Q: What surface does this 63-residue minibinder cover on its target, a YjgF-like protein from Dikarya?

Target: MPAEKLEWSAIDGQEHPVLGPAWKSNGHVFTSGIVGQNYSNGRIPESLEEQTELAIANVKKVLEASGSSLDKVFKVLMFISHSDYSATVNKIYGKHFPQKPARSCVVVAFMDAAIKVELEVVASTD

Starting binder: RRYVARIEDEDGRKYRAASIPVEAARELGMTEEEAKRALRRRAERDRDEDDEDYTIISVREQR

Computed backbone of the complex, before any changes:
């Protein structure tokens, strides 16, 4: 079966010129990097806690539109903008991912300094 | 580096709202003051059109 793209319209997201929100292939969903930005108004919470909750809520929305769910995630790439954020982000993350996916977490400089956390995940659709 | 509008809602929550990279504003031929004014107008327009209750805290260059 060929890979299948999730359209931005499926999650009420704005079109992007070079990337989509996710692709499905062979019973798996592969998401883009997903940040804590509100899809309807583009606003980014300044609170690390609120931004982290929103980033995970956005991952959940993309996965559910792809026939998956947060509990089916088994691989996570996590990007944070400062090493001091790790404890707070992990506390929230642990509530949503009790299955403990395979994960890398790295500190990066985001192109938009308002971004503090970004998640990219792989999940099964079965 | 971006010019950014910051807002606060009635619950005291803060957001980065409209923003534009400094270099993009320069490519459009805008001065710093023109860019800041445009961002403020956008935030005010969004508030009025959506009948929202928030305060524009600042419009400035963010490092």
């Amino acid at each position: 079966m060929p890979a299948e793209k999730l359209e931005w319209s499926a999650i009420d997201g704005q079109e992007h010129p070079v990337l989509g929100p996710a692709w499905k292939s062979n019973g798996h969903v592969f998401t883009s990097g997903i940040v804590g930005q509100n899809y309807s108004n583009g606003r980014i919470p300044e609170s690390l806690e609120e931004q982290t909750e929103l980033a995970i809520a956005n991952v959940k929305k993309v996965l559910e539109a792809s026939g998956s769910s947060l509990d089916k995630v088994f691989k996570v790439l996590m990007f944070i903008s400062h090493s001091d954020y790790s404890a707070t982000v992990n506390k929230i993350y642990g509530k949503h991912f009790p299955q403990k996916p395979a994960r890398s977490c790295v500190v990066v400089a985001f192109m938009d300094a308002a971004i503090k956390v970004e998640l990219e995940v792989v999940a099964s659709t079965d | 580096r971006r010019y950014v509008a910051r807002i606060e809602d009635e619950d005291g929550r803060k957001y980065r709202a409209a923003s534009i990279p400094v270099e993009a504003a320069r490519e459009l031929g805008m001065t710093e003051e023109e860019a800041k004014r445009a961002l403020r107008r956008r935030a005010e327009r969004d508030r009025d059109e959506d009948d929202e209750d928030y305060t524009i805290i600042s419009v400035r260059e963010q490092r």

A: It covers a target loop from Gly42 to Glu46, the nearby helix residue Glu50, and another loop from Asp112 to Ala114. The binder's second strand lies along the first loop, making backbone hydrogen bonds to it. All structures and outcomes here are computed, not measured.

Q: The starting design is the incumbent. What do Arg6Ala, Arg13His, Arg16Trp and Tyr54Trp do together?

A: The variant is predicted to bind far worse. It gives up the arginines' salt bridges to target Glu46, Glu50 and Asp112, respectively, and cannot be placed reliably. Lost charge pairing is a plausible cause, but no substitution is isolated.

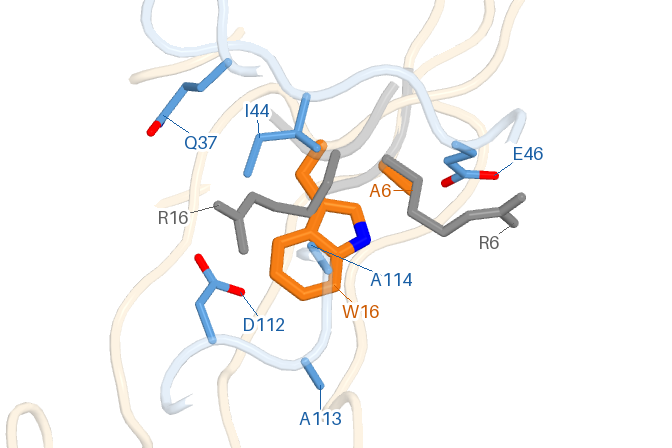
Arg16Trp and Arg6Ala are overlaid on the incumbent's pose near target Glu46 and Asp112, with old side chains gray, new ones orange and target residues blue. The close-ups each come from a single predicted structure, whose polar contacts are dashed; only those that persist from model to model count as bonds in the text.

Q: What about Arg13Thr alone?

A: Predicted binding is far worse. On the second strand, Arg13 rests against target Glu50 and forms a salt bridge with it. Threonine is probably too short and neutral to substitute, and the binder's placement becomes uncertain.

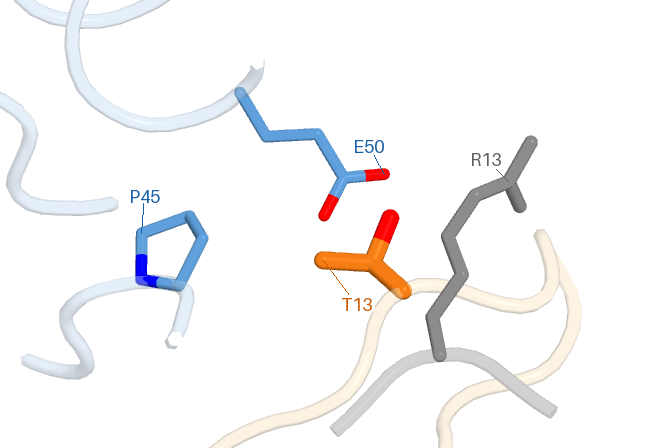
Arg13Thr is shown with target Pro45 and Glu50.

Q: And Arg16Lys?

A: It is predicted to bind far worse, with no dependable pose. Arg16 makes a backbone hydrogen bond to target Ile44, touches Ala114 and forms a salt bridge with Asp112. Lysine keeps the charge, so arginine's reach or its broad guanidinium group seems to matter.

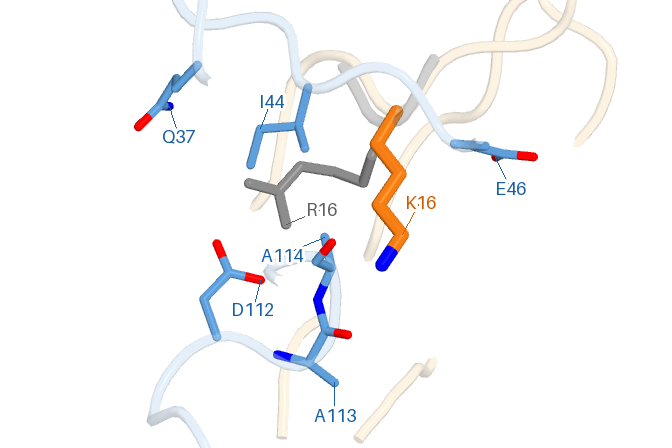
Arg16Lys is overlaid on the incumbent's pose beside target Ile44, Asp112 and Ala114.

Q: How does Glu49Arg fare?

A: This variant is predicted to bind better and becomes the incumbent. Position 49, in the second helix, has no stable target contact with either residue. Elsewhere, binder Arg2 gains a salt bridge to target Asp112, so the benefit may be indirect.

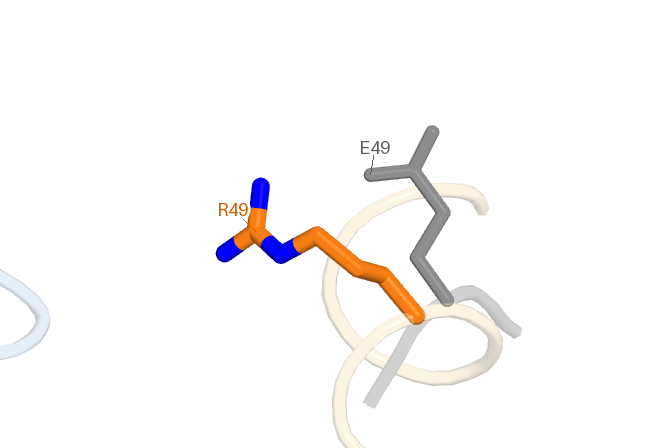
Glu49Arg is shown with no target residue close enough to draw.

Q: What follows from Val4Ala, Ala18Leu, Tyr54Trp and Arg60Glu?

A: Predicted binding is better, and all four carry forward. In a binder loop, Trp54 lies against target Arg43 as tyrosine did, while the other three, all on strands, make no lasting target contact. Binder Gln62 gains a hydrogen bond to target Asp112. The credit belongs to the group.

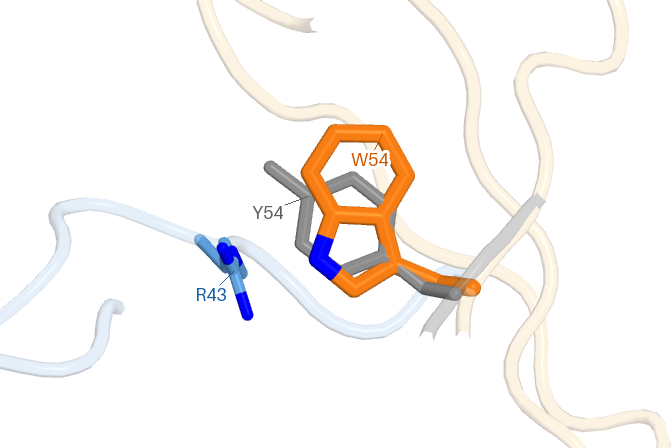
Tyr54Trp is shown beside target Arg43.

Q: What about Ala4Val, Glu52Asp, Trp54Tyr and Gln62Glu?

A: Together they are predicted to bind far worse. Asp52 keeps the salt bridge to target Arg43, Tyr54 still leans on that residue, and position 4 stays out of steady contact. On the third strand, however, Glu62 replaces a hydrogen bond to target Asp112 with a nearby like charge. Repulsion is a reasonable suspect, though not isolated.

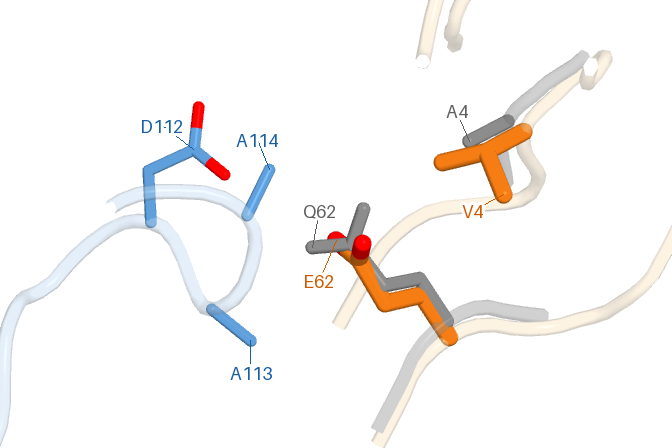
Gln62Glu and Ala4Val are shown with target Asp112, Ala113 and Ala114.

Q: And Ala5Val with Arg41Glu?

A: The pair is predicted to bind better and joins the incumbent. Neither position, on the first strand and second helix respectively, holds a target contact before or after, so the contacts leave this gain unexplained.

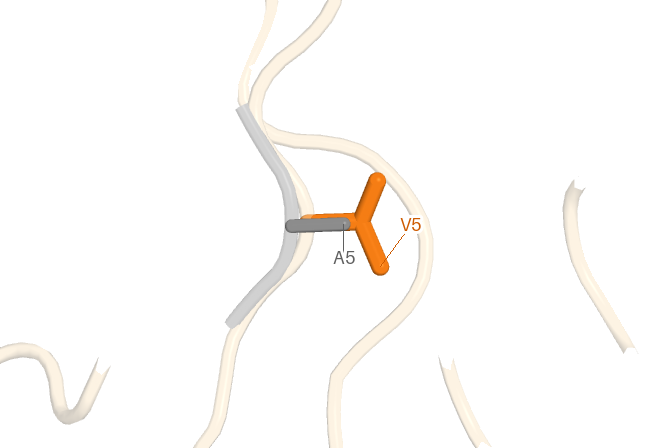
Ala5Val is shown without any target residue in range.

Q: What does Tyr15Glu do?

A: It makes predicted binding worse. Tyr15, on the second strand, lies across target Arg43, Ile44 and Pro45. Glutamate keeps the first two but loses Pro45, and binder Arg13 stops packing against target Glu50. A broad aromatic ring probably covers this loop better.

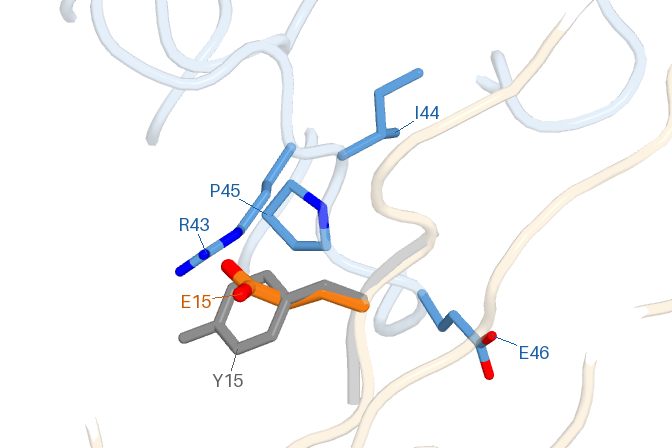
Tyr15Glu is shown with target Arg43, Ile44, Pro45 and Glu46.

Q: How about Met30Leu?

A: Predicted binding is about the same, so the incumbent stays. This loop position has no persistent target contact with either side chain.

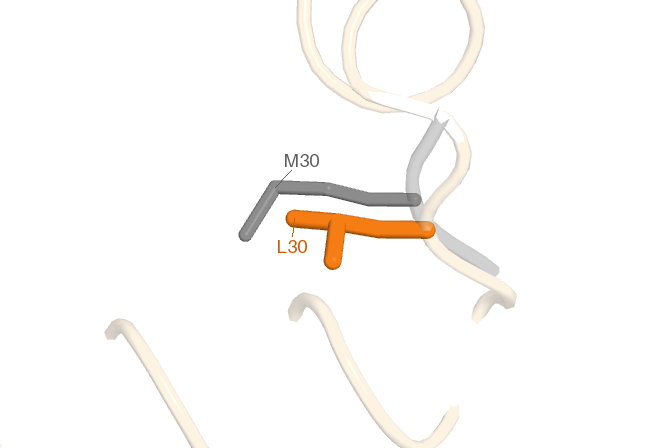
Met30Leu is shown with no target residue near enough to include.

Q: What happens with Lys14Asn and Glu52Met?

A: The variant is predicted to bind far worse, and its position on the target is uncertain. Lys14 rests against target Glu46 and shares a backbone hydrogen bond with it, while Glu52 pairs with the charge of target Arg43. Either substitution, or both, could be responsible.

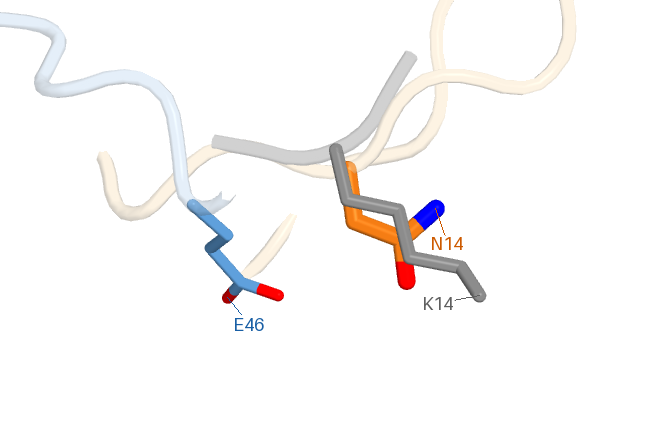
Lys14Asn is overlaid on the incumbent's pose next to target Glu46.

Q: And Met30Leu combined with Asp51Gly?

A: Expected binding is essentially unchanged, and neither is kept. Both loop positions remain without steady target contacts. Binder Arg63 newly touches target Ala113, to no evident advantage.

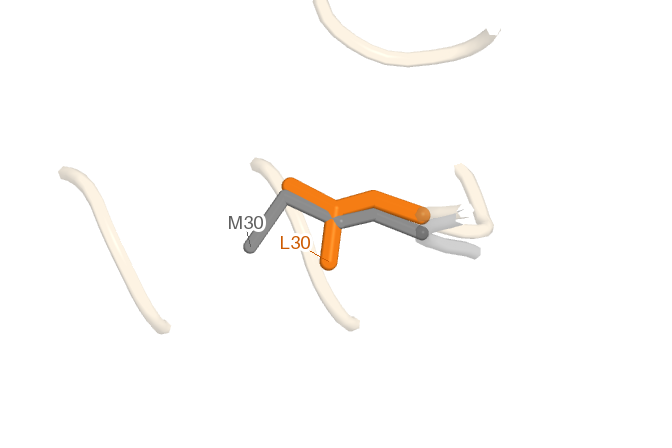
Met30Leu from this pair is shown with no target residue in range.

Q: What of Arg6Asp with Gln62Met?

A: Binding is predicted to be far worse, and no reliable pose emerges. Arg6, on the first strand, forms a salt bridge with target Glu46, which aspartate could repel. Methionine also lacks the amide that lets Gln62 hydrogen-bond to target Asp112. The two effects cannot be separated.

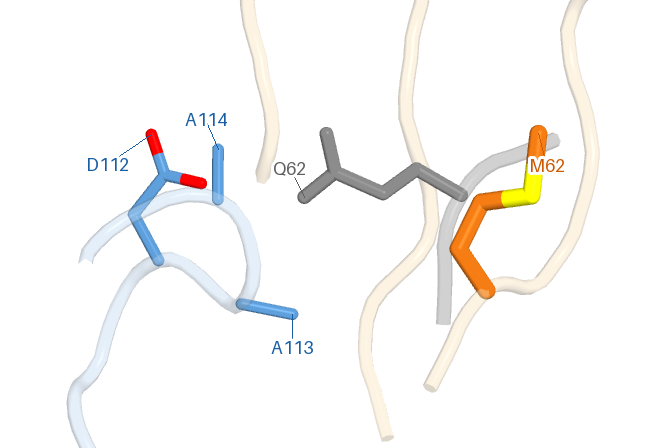
Gln62Met is shown near target Asp112, Ala113 and Ala114.

Q: How does Arg16Tyr compare?

A: It is predicted to bind far worse than the incumbent. Tyrosine keeps the backbone hydrogen bond to target Ile44 and the contact with Ala114, but packs against Glu46 instead of Ile44. Target Asp112 loses both its salt bridge and its hydrogen bond from binder Gln62, which suggests that packing cannot replace these polar partners.

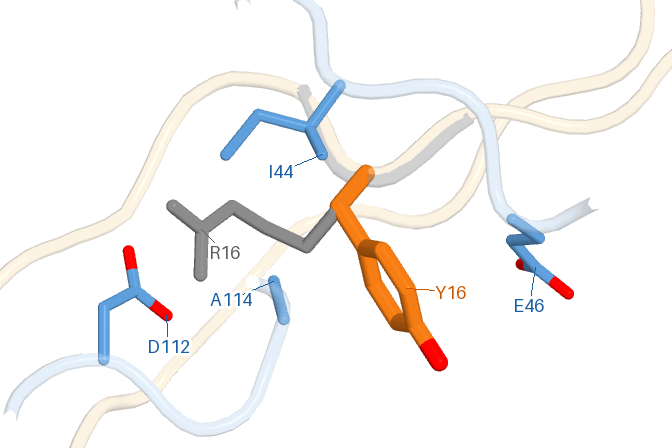
Arg16Tyr is shown among target Ile44, Glu46, Asp112 and Ala114.

Q: What do Arg13Glu, Met30Leu, Trp54Tyr and Gln62Glu give?

A: They give far worse predicted binding. Glu13 still touches target Glu50, but like charges replace the salt bridge, and Glu62 puts another acid by target Asp112. Tyr54 retains contact with target Arg43, and Leu30 has no stable contact. Repulsion at either acid may explain the result.

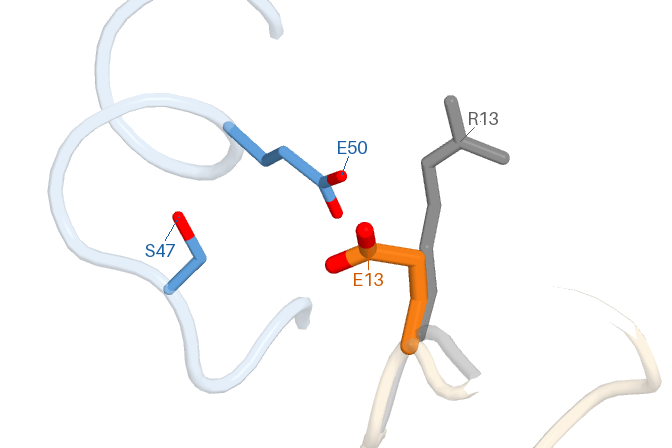
Arg13Glu is shown with target Ser47 and Glu50.

Q: And Asp53Asn?

A: Predicted binding holds about level, leaving the incumbent in place. Neither residue at this loop position consistently touches the target.

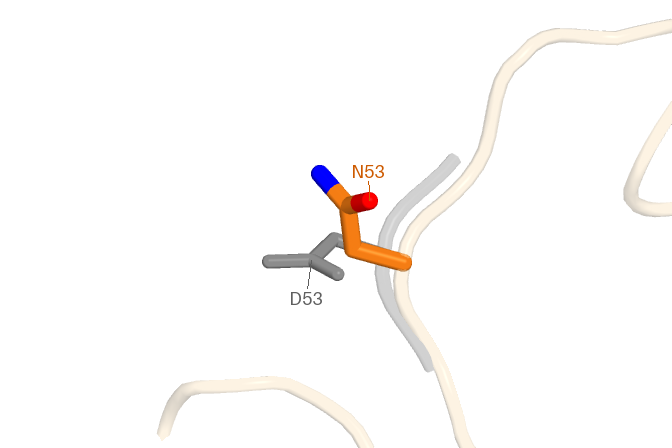
Asp53Asn is shown with no target residue close enough to appear.

Q: What about Arg13Asn, Tyr15Leu, Arg16His and Trp54Tyr?

A: This combination is predicted to bind far worse and has no trustworthy placement. It removes the arginines that pair with target Glu50 and Asp112, along with the ring over Pro45, and shrinks the ring at binder position 54. Earlier single substitutions make positions 13, 15 and 16 all plausible contributors.

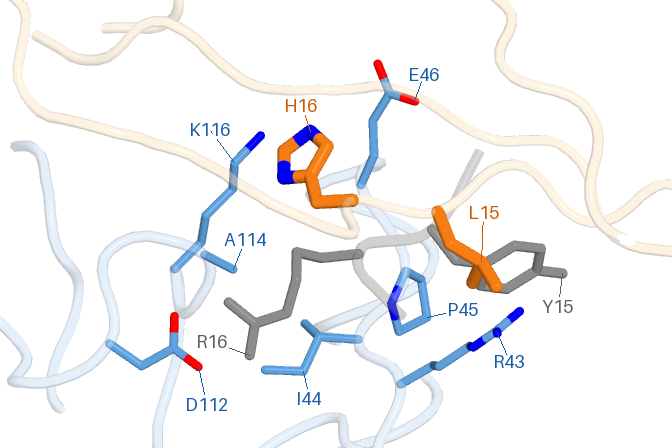
Arg16His and Tyr15Leu are shown with target Arg43, Ile44, Pro45, Asp112 and Ala114.

Q: Which design is best overall?

A: The incumbent, carrying Val4Ala, Ala5Val, Ala18Leu, Arg41Glu, Glu49Arg, Tyr54Trp and Arg60Glu, is predicted to bind far better than the start, with a confidently modelled interface. Of these positions, only 54 steadily contacts the target.

Final binder: RRYAVRIEDEDGRKYRALSIPVEAARELGMTEEEAKRALRERAERDRDRDDEDWTIISVEEQR

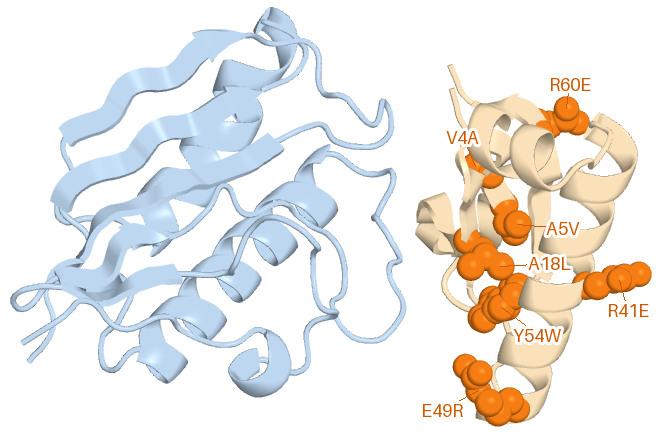
The final complex is shown with the target pale blue, the binder pale orange and side chains that differ from the start as orange spheres.

Q: What does this target want from a binder?

A: The predictions favor a strand whose backbone, at binder positions 14 and 16, hydrogen-bonds to target Glu46 and Ile44. Single substitutions support three side chains on it: Arg13 for target Glu50, Tyr15 across target Arg43 to Pro45, and Arg16 for target Asp112, where even lysine falls short.

With evidence only from combined substitutions, they also favor binder Arg6 and Lys14 at target Glu46, an acid at 52 and an aromatic ring at 54 beside target Arg43, and neutral Gln62 hydrogen-bonding to target Asp112. They disfavor removing the interface arginines or placing acids beside the target's acids. The predicted gains come from variants that preserve this arrangement and mostly change residues outside it.